Q: What surface does this nanobody cover? Its target is a DUF2753 domain-containing protein from an unclassified Pseudoalteromonas.

Target: MISSQKQTHPDLLYLEHALSPWQSNIMQGNYAFEQGALLEARDKYLLAKTLADHLLEQFLYAQINNNVIHAIEHCIPALVVASHNLADTYIAMQQPENACKWLCEVHLTLSSLIKHPHYDIQKVSKHHYIKTSSELVSFARRYPSFPELIEQVNFCLSSNTPSNKQLH

Starting nanobody: QVQLVESGGGLVQPGGSLRLSCAASGSFRLIFNMGWYRQAPGEQRESVASMNMFGSAKYADSVKGRFTISRDNAKNTVALQMNSLKPEDTAVYYCHAFVLERPRNANYWGQGTQVTVSS

Predicted structure:
């Protein structure tokens, strides 16, 4: 029964199961953030980010097929959302340097992925690249008296990242 | 804030078809779930169909096989294809979204669109 249930455990069900802890951590982080429990929120968003990051890396190096493409299409927004919530938590903790670090890290990941040779991966990456760019611009506008942060944001926005080496 | 705008309701004969559409706009990071509820006069609002962010759909038993939900995550739209419509499907249909705006979750509802199935 179980081994013959590959039809009842398709790659979509695997992906939803693999990302269920991501969704749980995001929702728990949101609750903690609303309650002012910023250390808990940070920890939950970091767990979510780490999971999305590892899954995205796993699928980016997998053999391309429709299921891998669908997984990447979901892992990219999952990574972006967790990274942006983590950055918001650091802003609330009055640690804008750490917020800037995570905003830049996810933007640079998307900067690489918008050059991906596969159309569907490129498309979802471009959609989210707009969001990571916008978040960096909003962050810089929030900290006009911090020239080092503004310089870091400008460097990040202008950086060219090499294409993902895996061509499929 | 998030706005949900429905379209596609109307009057149709039994056995006919309609397609409802809903678009989400505004300031948000992610839509966890989008779907459709309906409410007939004198009845409680009930779930009709929903689709999570991964493309997994759920349907009310009364509409399985007749209704198909679809979602475009890039456009933040959800649609409901309603085939083989019955008089019992007559209701106001509401778009619903469960949304992450910032570190905060929220439920949003459309204004509703009337679907009437009668001879």
């Amino acid at each position: 029964m179980i081994s013959s249930q590959k039809q009842t455990h398709p790659d979509l069900l695997y992906l939803e199961h693999a990302l269920s802890p991501w969704q749980s951590n995001i929702m728990q982080g949101n609750y903690a953030f609303e309650q002012g429990a910023l250390l808990e929120a940070r920890d939950k968003y970091l767990l979510a980010k780490t999971l999305a990051d590892h899954l995205l890396e796993q699928f980016l190096y997998a053999q391309i097929n429709n299921n891998v493409i669908h997984a990447i299409e979901h892992c990219i927004p999952a990574l972006v959302v967790a990274s942006h919530n983590l950055a918001d938590t650091y802003i609330a903790m009055q640690q804008p340097e750490n917020a800037c670090k995570w905003l830049c890290e996810v933007h640079l990941t998307l900067s690489s992925l918008i050059k991906h040779p596969h159309y569907d991966i490129q498309k979802v990456s471009k959609h989210h690249y707009i969001k990571t760019s916008s978040e960096l611009v909003s962050f810089a506008r929030r900290y006009p008296s911090f020239p080092e942060l503004i310089e870091q944001v400008n460097f990040c926005l202008s950086s060219n990242t090499p294409s993902n080496k895996q061509l499929h | 804030q998030v706005q949900l705008v429905e379209s596609g309701g109307g009057l149709v004969q039994p056995g006919g078809s309609l397609r409802l559409s809903c678009a989400a706009s505004g300031s948000f990071r992610l839509i966890f779930n989008m779907g459709w509820y309906r409410q007939a006069p004198g009845e409680q609002r009930e779930s009709v169909a929903s689709m999570n962010m991964f493309g997994s759909a759920k349907y009310a038993d009364s509409v399985k096989g007749r209704f198909t939900i679809s979602r475009d995550n890039a456009k933040n739209t959800v649609a409901l294809q309603m085939n083989s419509l019955k008089p019992e499907d007559t209701a106001v249909y509401y778009c619903h979204a469960f949304v992450l705006e910032r570190p905060r979750n929220a439920n949003y509802w459309g204004q509703g669109t009337q679907v009437t199935v009668s001879s």

A: It covers a largely helical face, where the target's hydrophobic Leu19, Trp22, Met27 and Val81 lie among polar residues and the acidic Glu16, Asp88 and Glu135. All structures and binding effects here are computed, not measured. Numbering runs sequentially along each chain, without an antibody scheme.

Q: If I introduce S56V and N105L into the nanobody, does predicted binding go down?

A: Yes, it drops. In CDR2, Ser56 only grazes the target's Glu16, while valine rests against its Thr8, Leu12 and Glu16. In CDR3, Leu105 touches the target's Met27 and Asn30 but loses asparagine's hydrogen bond to Asn30. That may outweigh the added packing, though either mutation could be responsible.

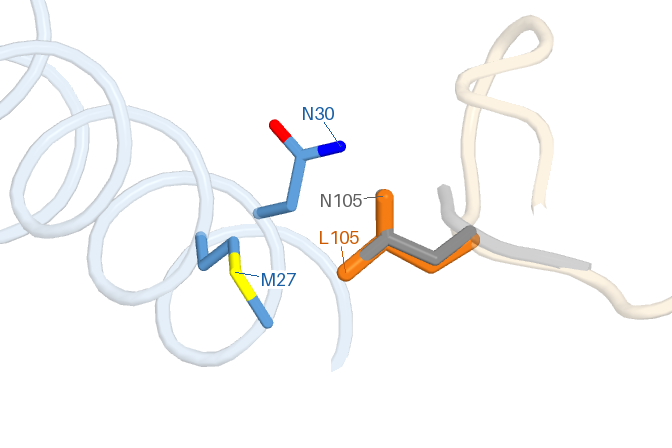
N105L beside Met27 and Asn30, with the old side chain gray, the new one orange and target residues blue. Only one of the repeated predictions is pictured each time, with dashes for its possible hydrogen bonds; a bond that most other predictions lack is treated as absent in the text.

Q: Are F32Y and N105T expected to increase affinity?

A: No, a large decrease is expected. In the current lead, still the starting nanobody, CDR1's Phe32 lies against the target's Gln23, and Asn105 bonds to the target's Asn30. This candidate has no reliable predicted placement, so contacts cannot explain the loss.

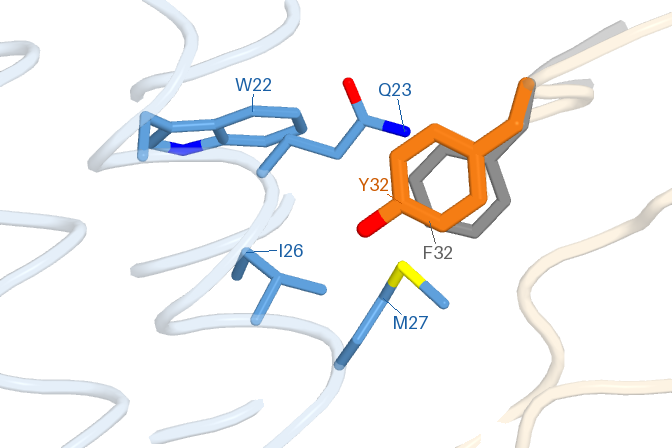
F32Y with the target's Trp22, Gln23, Ile26 and Met27.

Q: Is F54L a predicted gain, a loss or neutral for binding?

A: A large loss. Phe54 in CDR2 nestles against the target's Glu16, Leu19 and His74. Leucine keeps those neighbors and adds Leu15, so the contacts alone don't explain it. Perhaps a flat aromatic ring fits here better than a branched chain.

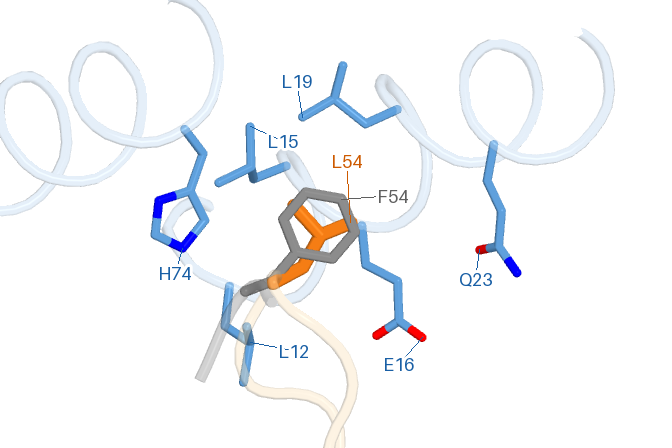
F54L among the target's Leu15, Glu16, Leu19 and His74.

Q: With R29A and F32I, does modelled binding fall?

A: Yes, it falls. Arg29 in CDR1 forms salt bridges with the target's Asp88 and Glu135, hydrogen-bonds to its Asn85 and leans on its His84. Alanine gives all that up, and the nanobody shifts position. Ile32 still touches the target's Gln23. The missing charge is a plausible cause, but this pair doesn't isolate it.

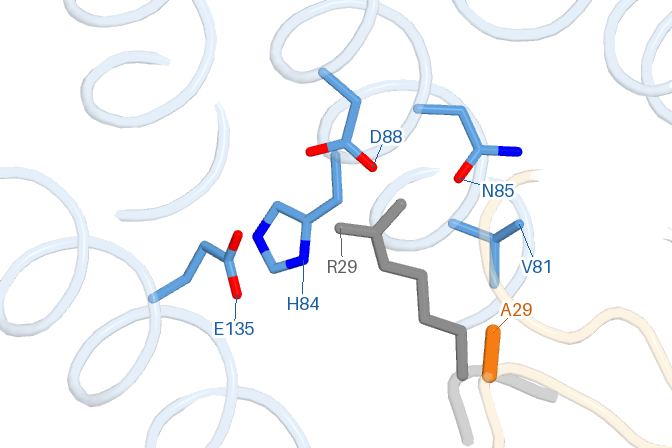
R29A with the target's His84, Asn85, Asp88 and Glu135.

Q: Is F54N expected to raise affinity?

A: No, a steep decrease is expected, and the candidate cannot be placed with confidence. A small polar amide is probably a poor substitute for the ring lying against the target's Leu19 and His74.

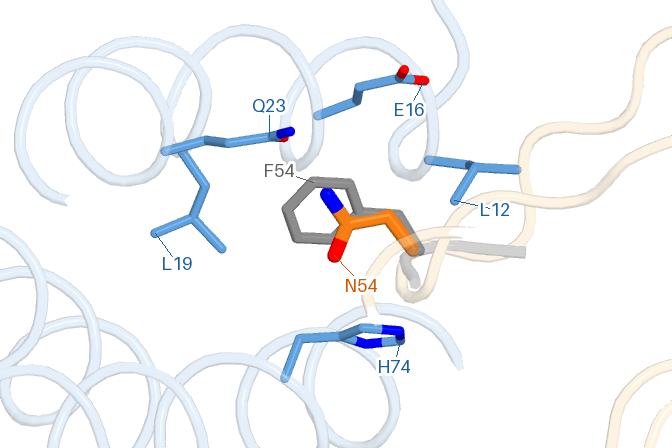
F54N laid onto the earlier design's pose, near the target's Glu16, Leu19 and His74.

Q: How would you label R29N with F54T: gain, loss or neutral?

A: A large predicted loss. No dependable bound arrangement emerges. The pair removes both the charge facing the target's Asp88 and Glu135 and the ring beside its Leu19, and both removals may contribute.

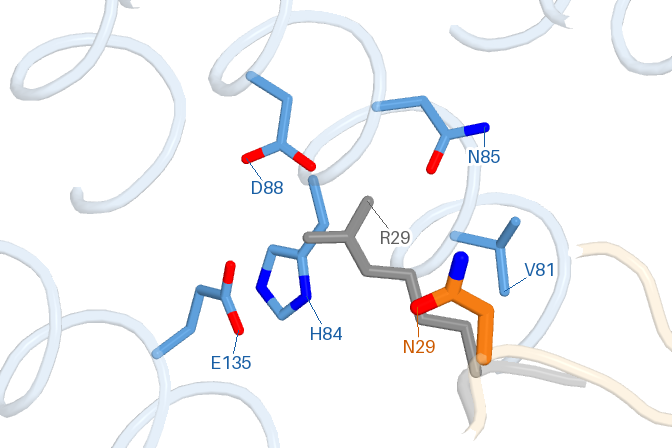
R29N laid onto the earlier design's pose, near the target's Asn85, Asp88 and Glu135.

Q: If I introduce R29Y, does computed binding go down?

A: Yes, sharply. Tyrosine cannot replace arginine's salt bridges, which may be part of the reason, but the modelled complex is too uncertain to show what the ring does instead.

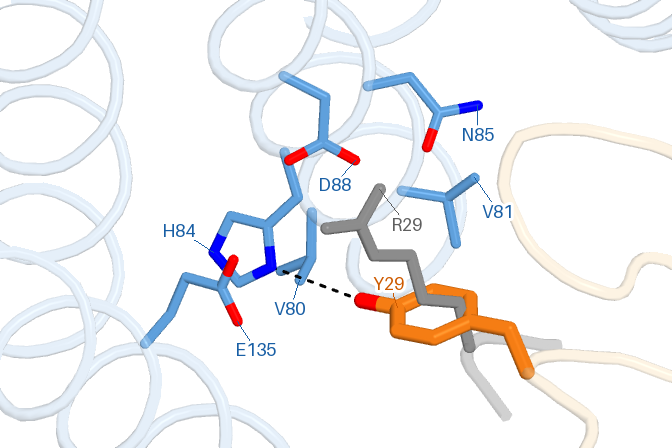
R29Y with the target's Val81, His84, Asp88 and Glu135.

Q: Is R29H expected to improve affinity?

A: No, a decrease is expected. Histidine touches the target's Val81, but the salt bridges and the hydrogen bond to its Asn85 disappear. Shorter and mostly uncharged, histidine seems less suited than arginine to this acidic patch.

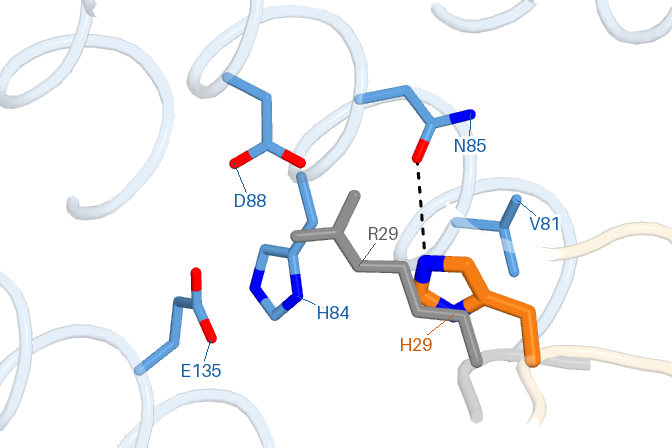
R29H with the target's Val81, Asn85, Asp88 and Glu135.

Q: Gain, loss or neutral for R29Y together with P103N?

A: Neutral: predicted binding is about the same, and the starting nanobody remains the current lead. Tyr29 lacks the salt bridges but lies against the target's Val81 and His84, hydrogen-bonding to the latter. In CDR3, Pro103 simply rests on the target's Phe33, Tyr45 and Asp88, whereas asparagine adds hydrogen bonds to its Tyr45 and Asn85. Since R29Y alone fares far worse, P103N appears to compensate.

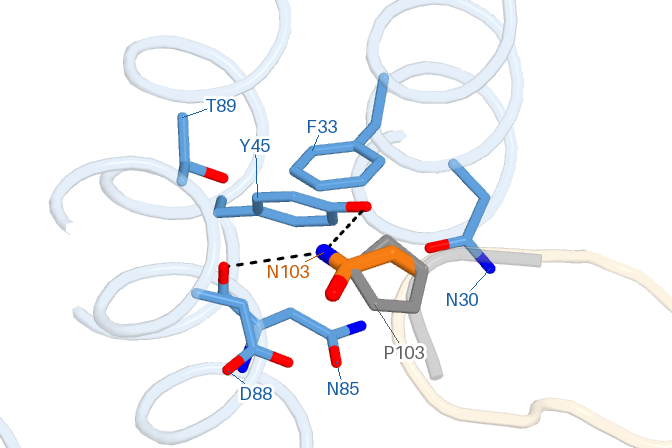
P103N with the target's Phe33, Tyr45, Asn85 and Asp88.

Q: If I make F32L and A106G, does predicted binding drop?

A: No, it goes up, and this candidate becomes the current lead, carrying both mutations forward. Where Phe32 presses on the target's Gln23, leucine only brushes its Trp22, Gln23 and Met27. Position 106 in CDR3 makes no lasting target contact as either alanine or glycine. The contacts don't explain the gain, and neither mutation can take the credit alone.

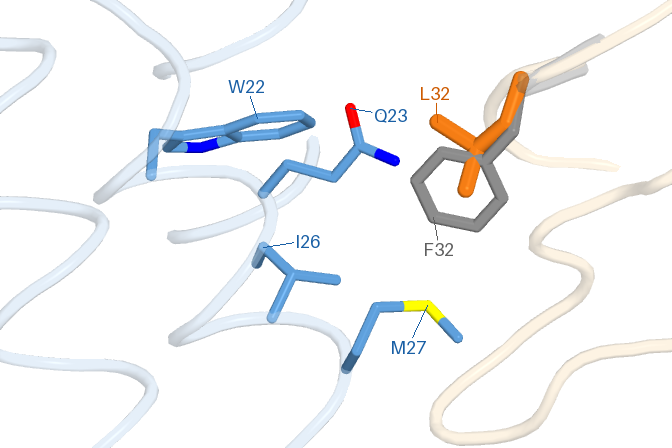
F32L with the target's Trp22, Gln23, Ile26 and Met27.

Q: Is adding L30I expected to increase affinity?

A: No, a decrease is expected. Leu30 in CDR1 touches both Trp22 and Val81 on the target, while isoleucine keeps only Val81. Branching closer to the backbone probably gives it the less suitable shape for spanning them.

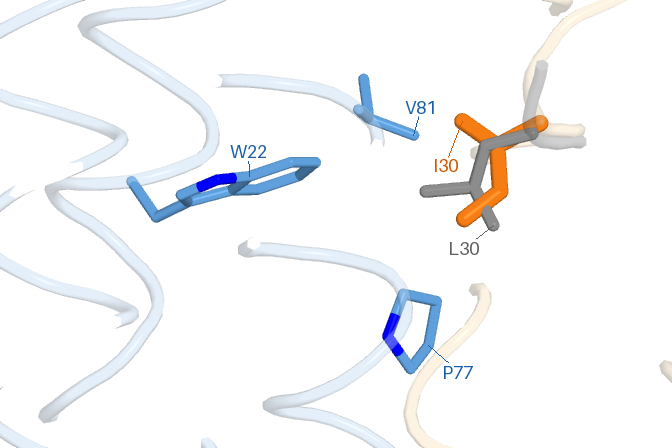
L30I with the target's Trp22, Pro77 and Val81.

Q: Which label fits L30I with R102K: gain, loss or neutral?

A: A large loss in predicted binding. Ile30 again misses the target's Trp22. Arg102 in CDR3 forms salt bridges with the target's Asp88 and Glu135, whereas lysine merely touches Asp88. The drop exceeds that of L30I alone, suggesting that arginine's broad, forked tip matters beyond its charge.

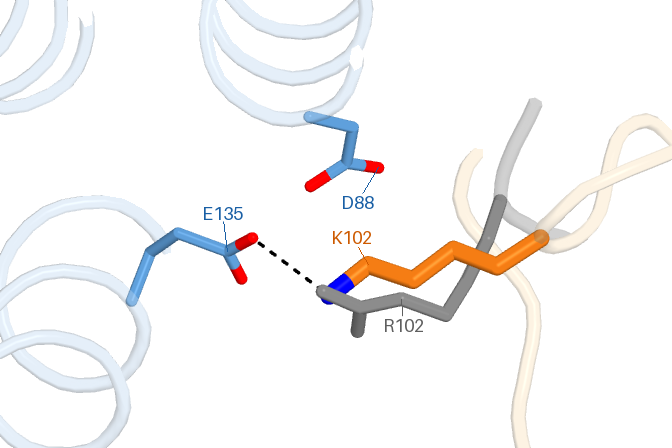
R102K with the target's Asp88 and Glu135.

Q: If I put just N105L into the current lead, does modelled binding go down?

A: Yes, it drops steeply. Asn105 touches the target's Met27 and hydrogen-bonds to its Asn30. Leucine's side chain cannot make that bond, a likely cost, though no trustworthy structure shows its contacts. The earlier candidate with N105L loses less, but it also carries S56V and comes from a different lead.

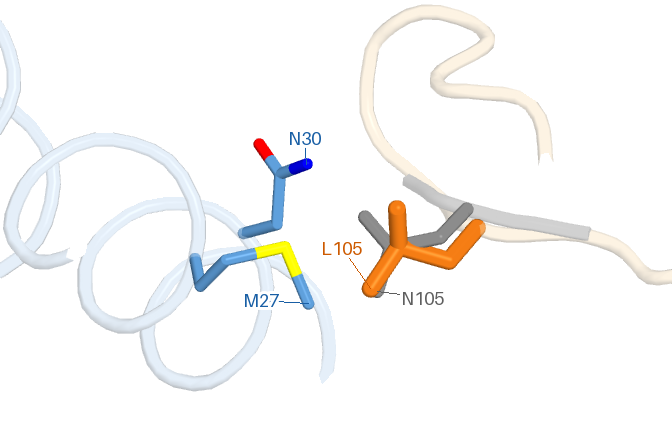
N105L laid onto the earlier design's pose, beside the target's Met27 and Asn30.

Q: Is N52R expected to strengthen binding?

A: No, weaker binding is expected. Asn52 in CDR2 hydrogen-bonds to the target's Glu16, while arginine finds no steady partner. Despite its complementary charge, it may be too long for this spot.

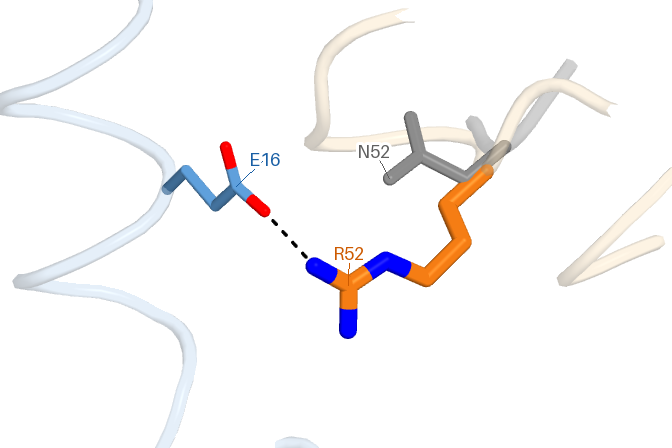
N52R with the target's Glu16.

Q: Is P103N in the current lead a gain, a loss or neutral?

A: A predicted gain, so the mutation is kept. Like proline, asparagine fits against the target's Phe33, Tyr45 and Asn85. It gives up contact with the target's Asp88 but adds hydrogen bonds to Tyr45 and Asn85, the latter involving the backbones of both chains. Proline has neither a polar side chain nor a backbone NH, so these bonds plausibly explain both this gain and the earlier compensation for R29Y.

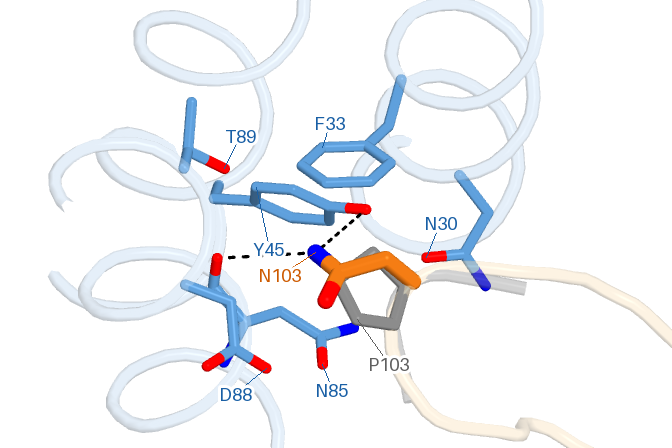
P103N among the target's Phe33, Tyr45, Asn85 and Asp88.

Q: Which design comes out best overall?

A: The one carrying F32L, P103N and A106G. It is predicted to bind far better than the starting nanobody, with a confidently modelled interface.

Its sequence is: QVQLVESGGGLVQPGGSLRLSCAASGSFRLILNMGWYRQAPGEQRESVASMNMFGSAKYADSVKGRFTISRDNAKNTVALQMNSLKPEDTAVYYCHAFVLERNRNGNYWGQGTQVTVSS

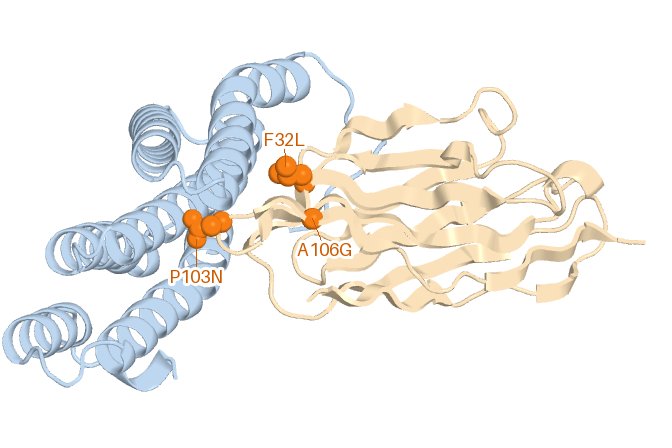
The whole final complex, with the target pale blue, the binder pale orange and side chains that differ from the start as orange spheres.

Q: So what does this target want from a binder?

A: The predictions favor arginines at binder positions 29 and 102, facing the target's Asp88 and Glu135. They favor asparagines as short hydrogen-bonding partners: at 52 for the target's Glu16, at 103 for its Tyr45 and Asn85, and at 105 for its Asn30. For hydrophobic fit, they favor the binder's Phe54 against the target's Leu19 and His74, and the binder's Leu30 across the target's Trp22 and Val81. The binder's Leu32 and Gly106 are supported only as a pair.

They argue against removing the ring at binder position 54, making 105 hydrophobic, putting arginine at 52, or replacing Arg29 without compensation elsewhere. Even conservative swaps, such as isoleucine at 30 and probably lysine at 102, are disfavored, so shape appears to matter here as well as charge and hydrophobicity.